# Reading an antibody interface, one trial at a time

Our target is a thioredoxin-like fold domain-containing protein from an Anaerolineaceae bacterium.

Here is its sequence: MDTLTVYIADDCWSCAETQRILEDVVPQFPNLLLNLVNTAEQPLPENVFAVPTYLLNGKIISLGNPTREALEKRLASIAAK

And here is our starting antibody Fv, numbered sequentially along each chain: VH: QVQLKQSGAELMKPGASVKISCKATGYTFTDYVMEWVKQRPGHGLEWIGEIDPADGDTNYNEKFKGKATLTADTSSNTAYMQLSSLTSEDSAVYYCARADIFMVGGKEVYIWDFWGQGTSVTVSS VL: DIQLTQSPASLSASVGETVTITCRASGNIDGLLAWYQQKQGKSPQLLVYNAQILEDGVPSRFSGSGSGTQYSLKINSLQPEDFGNYYCQHIDPLSSTFGGGTKLELK

Every structure and effect we discuss comes from a computed prediction, and none is measured.

## The heavy-chain loops and the target strand

We begin in CDR-H3, the third heavy-chain binding loop. Introducing heavy-chain F102I is predicted to raise binding to the target. The starting design cannot be placed on the target with confidence, whereas this variant settles with Ile102 against target Ile61 and Leu63. Both are hydrophobic strand residues, and we can infer that a compact, branched side chain suits them better than an aromatic ring. This variant becomes the reference, the design we build on and compare against.

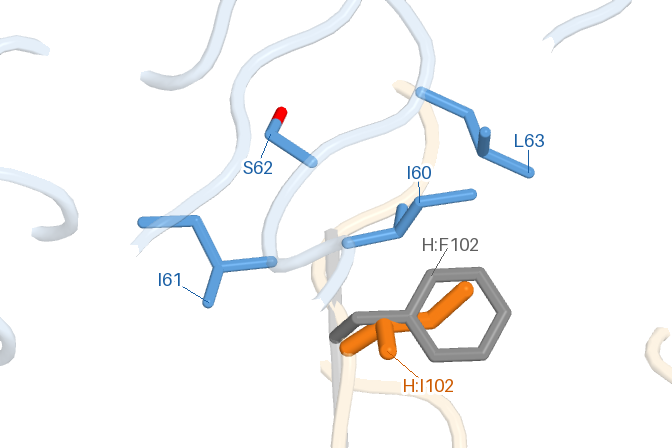
Heavy-chain F102I beside target Ile60 through Leu63, with the old side chain gray, the new one orange and target residues blue. Here and below, any dashes link polar atoms that lie close in one sampled model; the text follows the consensus of the predictions, so the two can differ.

Bearing the heavy-chain Y32Q and light-chain Y49R substitutions, the binder is predicted to bind far less strongly. In the reference, heavy-chain Tyr32 of CDR-H1 rests against target Lys59, while light-chain Tyr49, in the framework, has no consistent target contact. The variant has no reliable placement. Losing a ring that lies against the lysine is a plausible cause, but we cannot separate the two substitutions.

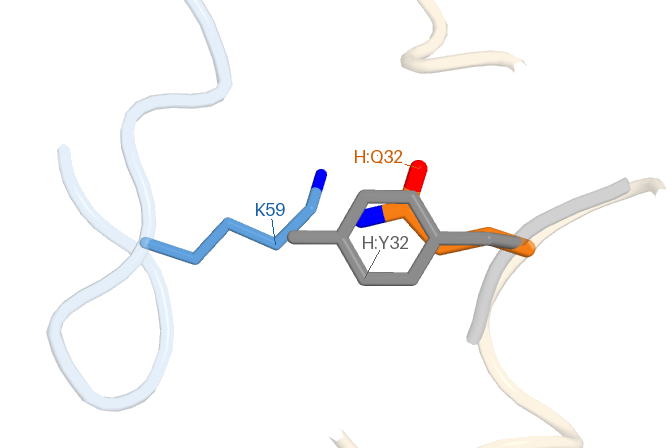
Heavy-chain Y32Q near target Lys59, with the variant laid onto the reference pose.

Back in CDR-H3, heavy-chain D100L seems to diminish predicted affinity sharply. Asp100 forms a salt bridge with target Lys59, and with leucine there the model finds no convincing complex. Leucine has a similar shape but no charge, so the charge pair probably helps hold the loop in place.

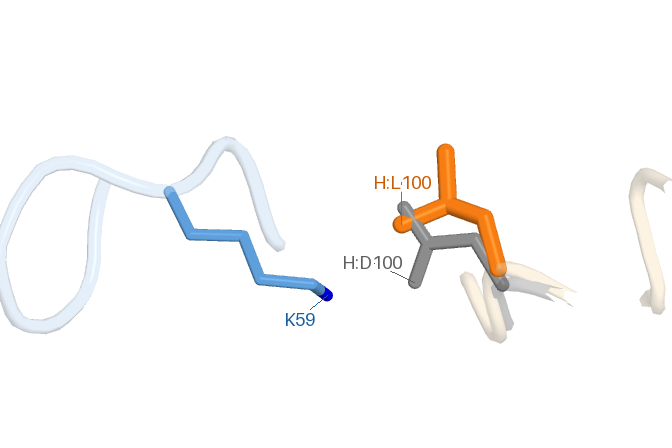
Heavy-chain D100L near target Lys59, superimposed on the reference pose.

One residue along, per the model, heavy-chain I101E probably does not alter affinity for the target. Isoleucine and glutamate both hydrogen-bond to target Arg74 through their backbone, which may be why such different side chains are tolerated. A salt bridge also appears between heavy-chain Asp31 and target Lys81, without evident benefit. We keep the reference.

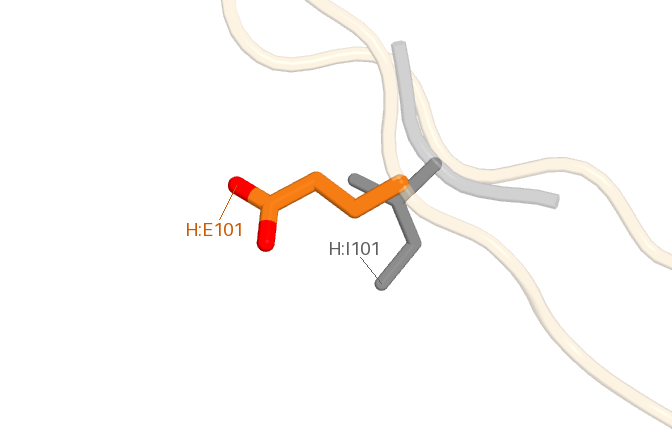
Heavy-chain I101E, with no target residue close enough to draw.

The next trial pairs heavy-chain M103S with light-chain S96T, and the variant's modelled grip on the target neither tightens nor loosens. Heavy-chain Met103 makes backbone-to-backbone hydrogen bonds with target Ile61 and Leu63, much as neighbouring strands do in a sheet, and lies against target Ser62, Pro66 and Ala70. Serine keeps all of this except the Ala70 contact, so the long side chain looks dispensable.

Light-chain position 96, in CDR-L3, has no lasting target contact either way. The bridge from heavy-chain Asp31 to target Lys81 appears again, but we carry neither substitution forward from this trial.

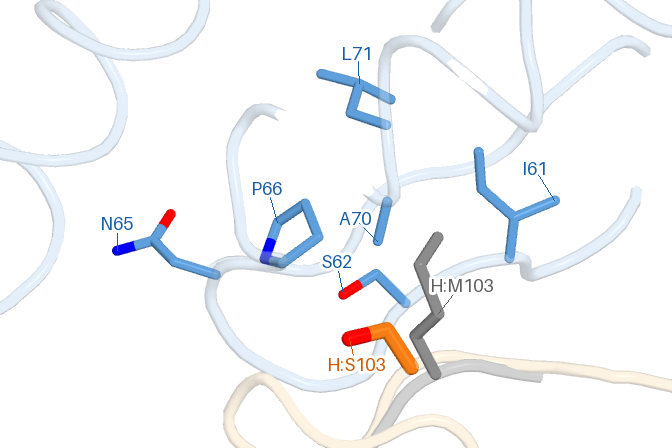
Heavy-chain M103S among target residues including Ile61, Ser62, Pro66 and Ala70.

## Around target Leu63

With heavy-chain Y32W and G105K, the modelled complex seems more loosely bound. Trp32 lies against target Lys59 as the tyrosine does, and Lys105 in CDR-H3 keeps glycine's backbone hydrogen bond with target Leu63. Elsewhere, heavy-chain Asp100 gains a salt bridge with target Arg74, while heavy-chain Ile102 loses contact with target Leu63. Perhaps the larger ring or the new positive charge shifts the loop, but this trial cannot tell us which.

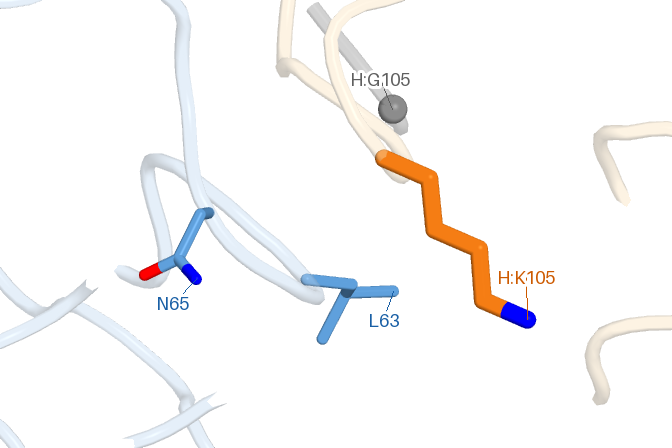
Heavy-chain G105K beside target Leu63 and Asn65.

Introducing heavy-chain I102K together with light-chain I53E is expected to lower binding greatly. In the reference, heavy-chain Ile102 sits on target Ile61 and Leu63, and light-chain Ile53, in CDR-L2, grazes that same leucine. The variant cannot be positioned reliably. Burying a charge against hydrocarbon is costly, which would explain the loss, though either substitution could be responsible.

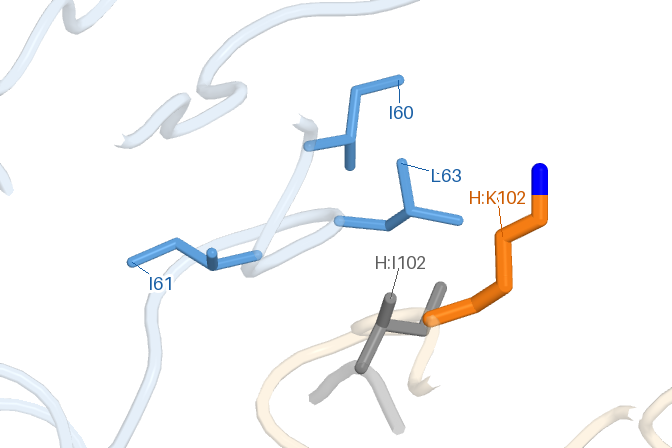
Heavy-chain I102K overlaid on the reference pose, near target Ile60, Ile61 and Leu63.

Bearing the heavy-chain G105D substitution, the binder is predicted to bind the target more strongly. The backbone hydrogen bond with target Leu63 persists, and heavy-chain Asp31 gains its bridge to target Lys81. Remember, though, that we have seen that bridge appear without a gain, so the contacts do not settle the cause. Aspartate may restrain the loop more than glycine does, or its negative charge may suit a site with several basic residues. G105D joins F102I in the reference.

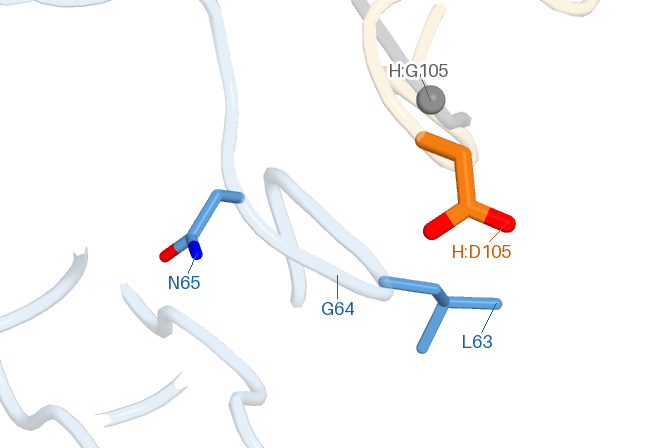
Heavy-chain G105D alongside target Leu63, Gly64 and Asn65.

## CDR-L2 and the middle of CDR-H3

Over in CDR-L2, light-chain Q52R seems to leave computed affinity intact. Neither glutamine nor arginine engages the target steadily, so the added charge presumably has little to act on. The reference stays as it is.

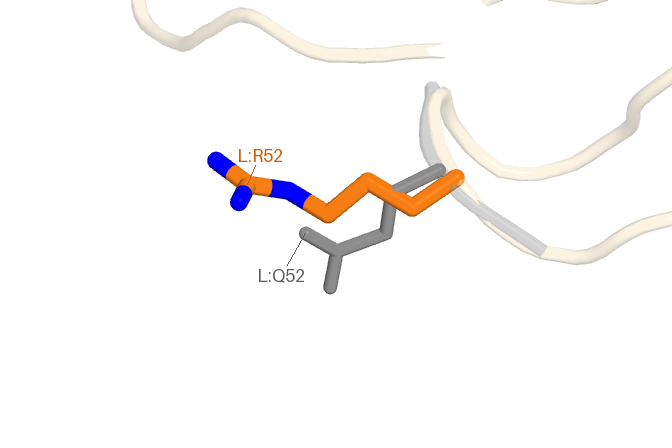
Light-chain Q52R, with no target residue near enough to show.

Now take heavy-chain I102L and G106S together. Per the model, the pair probably lowers affinity by a wide margin. Leu102 keeps isoleucine's contacts with target Ile61 and Leu63 and adds target Ile60 and Ser62, while heavy-chain Met103 gains packing against target Ile61. Gly106 pairs backbone to backbone with target Asn65; Ser106 instead uses its side chain to bond to the backbone of target Asn65 and Thr67.

Notice that touching more of the target need not help. Leucine's different branching may fit poorly, or the loop may need a backbone shape that glycine adopts more easily. We cannot assign the loss to either alone.

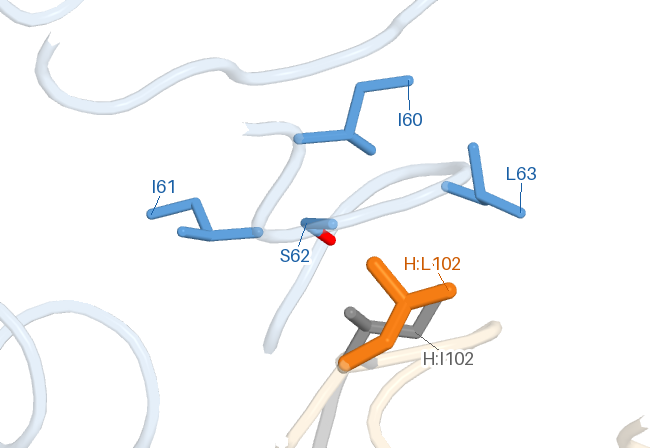
Heavy-chain I102L against target Ile60, Ile61, Ser62 and Leu63.

The predicted grip of the heavy-chain M103V variant loosens a great deal. Valine retains methionine's backbone bonds to target Ile61 and Leu63 and its contact with target Ser62. It trades target Ala70 for Pro66 and adds a backbone hydrogen bond to target Ser62. These contacts hardly explain the drop, since serine also gives up Ala70 and is tolerated. One possibility is that valine, branching right beside the backbone, crowds a spot where unbranched methionine and serine both fit.

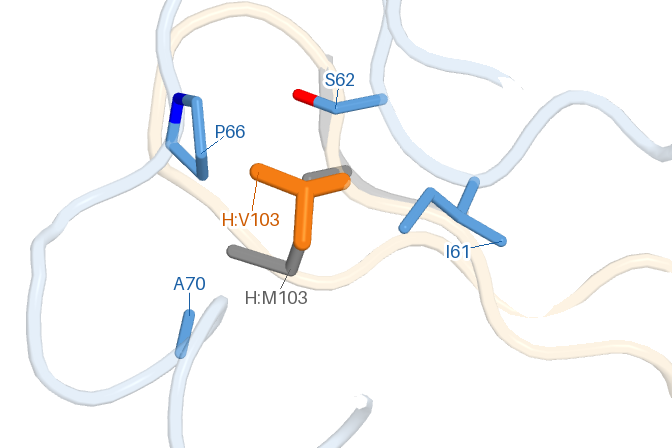
Heavy-chain M103V with target Ile61, Ser62, Pro66 and Ala70.

With light-chain I53Y, the computed complex seems just as tightly bound. Isoleucine only brushes target Leu63, while the larger tyrosine reaches target Phe49. Two aromatic rings make reasonable partners, but the exchange brings no apparent advantage, and we keep isoleucine.

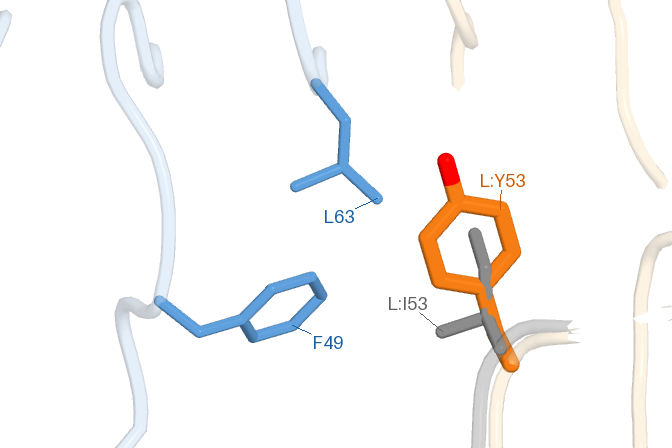
Light-chain I53Y near target Phe49 and Leu63.

Introducing heavy-chain D105M is predicted to lower binding to the target. Both residues make the same backbone hydrogen bond with target Leu63, so that contact offers no explanation. Aspartate now outperforms both glycine and methionine, which suggests that its charge or short polar shape matters beyond simply replacing a flexible glycine. The earlier lysine variant fits this reading, although it carries a second substitution. Asp105 stays.

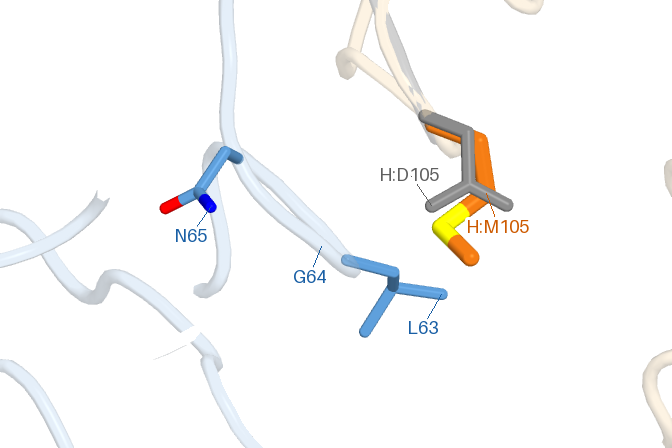
Heavy-chain D105M next to target Leu63, Gly64 and Asn65.

Bearing heavy-chain I101E and M103S together, the binder is expected to bind the target more strongly. In the current reference, Ile101 makes only marginal contact with target Arg74, whereas Glu101 hydrogen-bonds to it through the backbone. Ser103 preserves the backbone pairing with target Ile61 and Leu63, stays against target Ser62, and meets target Pro66 in place of Ala70.

We have met each substitution before, in trials that show no gain and that lack heavy-chain Asp105. The benefit may therefore depend on the pairing, on that aspartate, or on both. A small side chain at 103 and an acid in the neighbourhood of an arginine are chemically sensible, but neither can claim the credit. Both enter the reference.

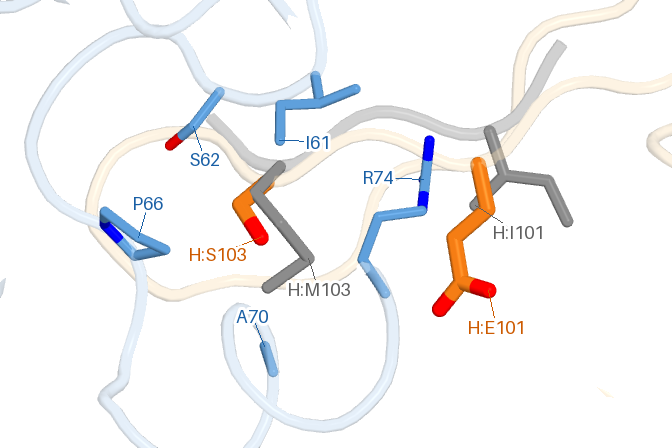
Heavy-chain M103S and I101E with target Ile61, Ser62, Pro66, Ala70 and Arg74.

## The second loop of each chain

In CDR-H2, heavy-chain D57K seems to leave predicted affinity intact. Neither residue makes a stable target contact, which probably explains why reversing the charge is tolerated. Light-chain Ile53 loses its contact with target Leu63 at no evident cost. The reference is unchanged.

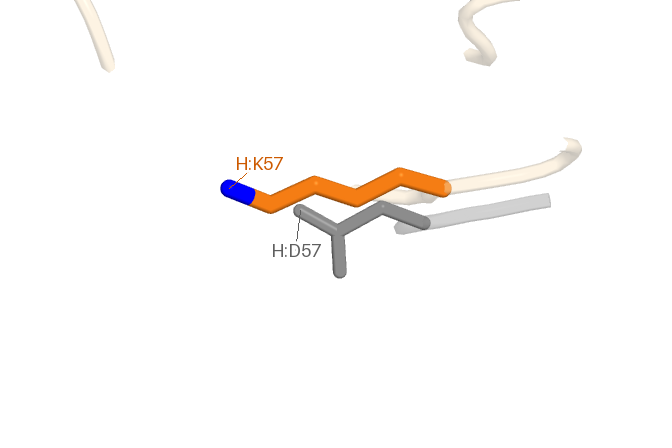
Heavy-chain D57K, with no target residue within drawing range.

Per the model, light-chain D56S, in CDR-L2, probably does not alter affinity for the target. Aspartate just skims target Asn47, and serine has no steady partner. Light-chain Ile53 again slips off target Leu63, suggesting that both contacts contribute little. We keep the aspartate.

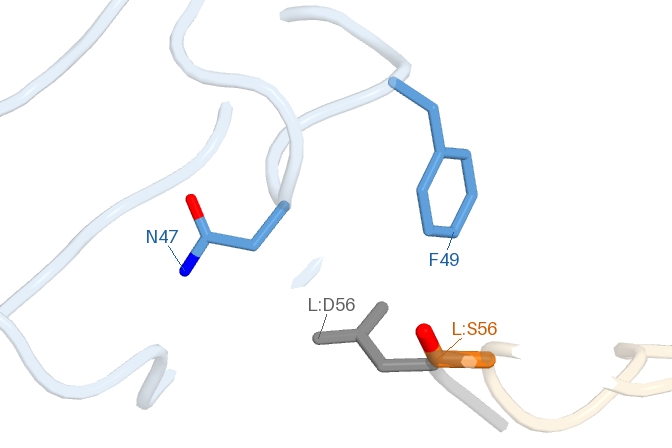
Light-chain D56S near target Asn47 and Phe49.

## The whole interface

Our best design carries heavy-chain I101E, F102I, M103S and G105D, all in CDR-H3, with the light chain unchanged. Its predicted binding is far better than that of the starting design, although confidence in the modelled interface is only moderate.

Here is its sequence: VH: QVQLKQSGAELMKPGASVKISCKATGYTFTDYVMEWVKQRPGHGLEWIGEIDPADGDTNYNEKFKGKATLTADTSSNTAYMQLSSLTSEDSAVYYCARADEISVDGKEVYIWDFWGQGTSVTVSS VL: DIQLTQSPASLSASVGETVTITCRASGNIDGLLAWYQQKQGKSPQLLVYNAQILEDGVPSRFSGSGSGTQYSLKINSLQPEDFGNYYCQHIDPLSSTFGGGTKLELK

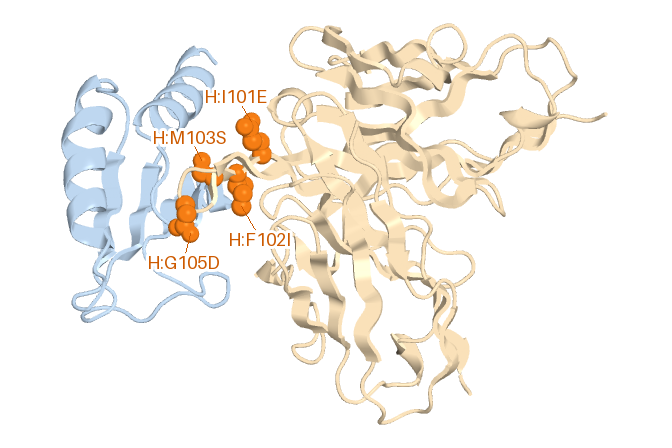
The final complex, with the target pale blue, the binder pale orange and side chains that differ from the start as orange spheres.

So what does this target want? The predictions favor a CDR-H3 that lays its backbone along the target strand and the loop beyond, with heavy-chain positions 103, 105 and 106 hydrogen-bonding to target Ile61, Leu63 and Asn65. They favor isoleucine at heavy-chain 102, against target Ile61 and Leu63, with heavy-chain Val104 and light-chain Ile53 also touching that leucine. At target Lys59, they favor an acid at heavy-chain 100 and, less certainly, tyrosine at heavy-chain 32. Within the heavy-chain loop, they prefer aspartate at 105 and, alongside it, glutamate at 101 paired with a small serine at 103. Heavy-chain Asp31 bridges to target Lys81, but its value is unclear.

On the heavy chain, the predictions argue against leucine at 100, phenylalanine at 102, valine at 103 and methionine at 105. From paired substitutions only, they also caution against putting charges at heavy-chain 102 and light-chain 53, and against replacing heavy-chain Ile102 and Gly106 together. The changes confined to CDR-H2 or CDR-L2 make little difference, so the place to concentrate is the fit of CDR-H3 against the target strand.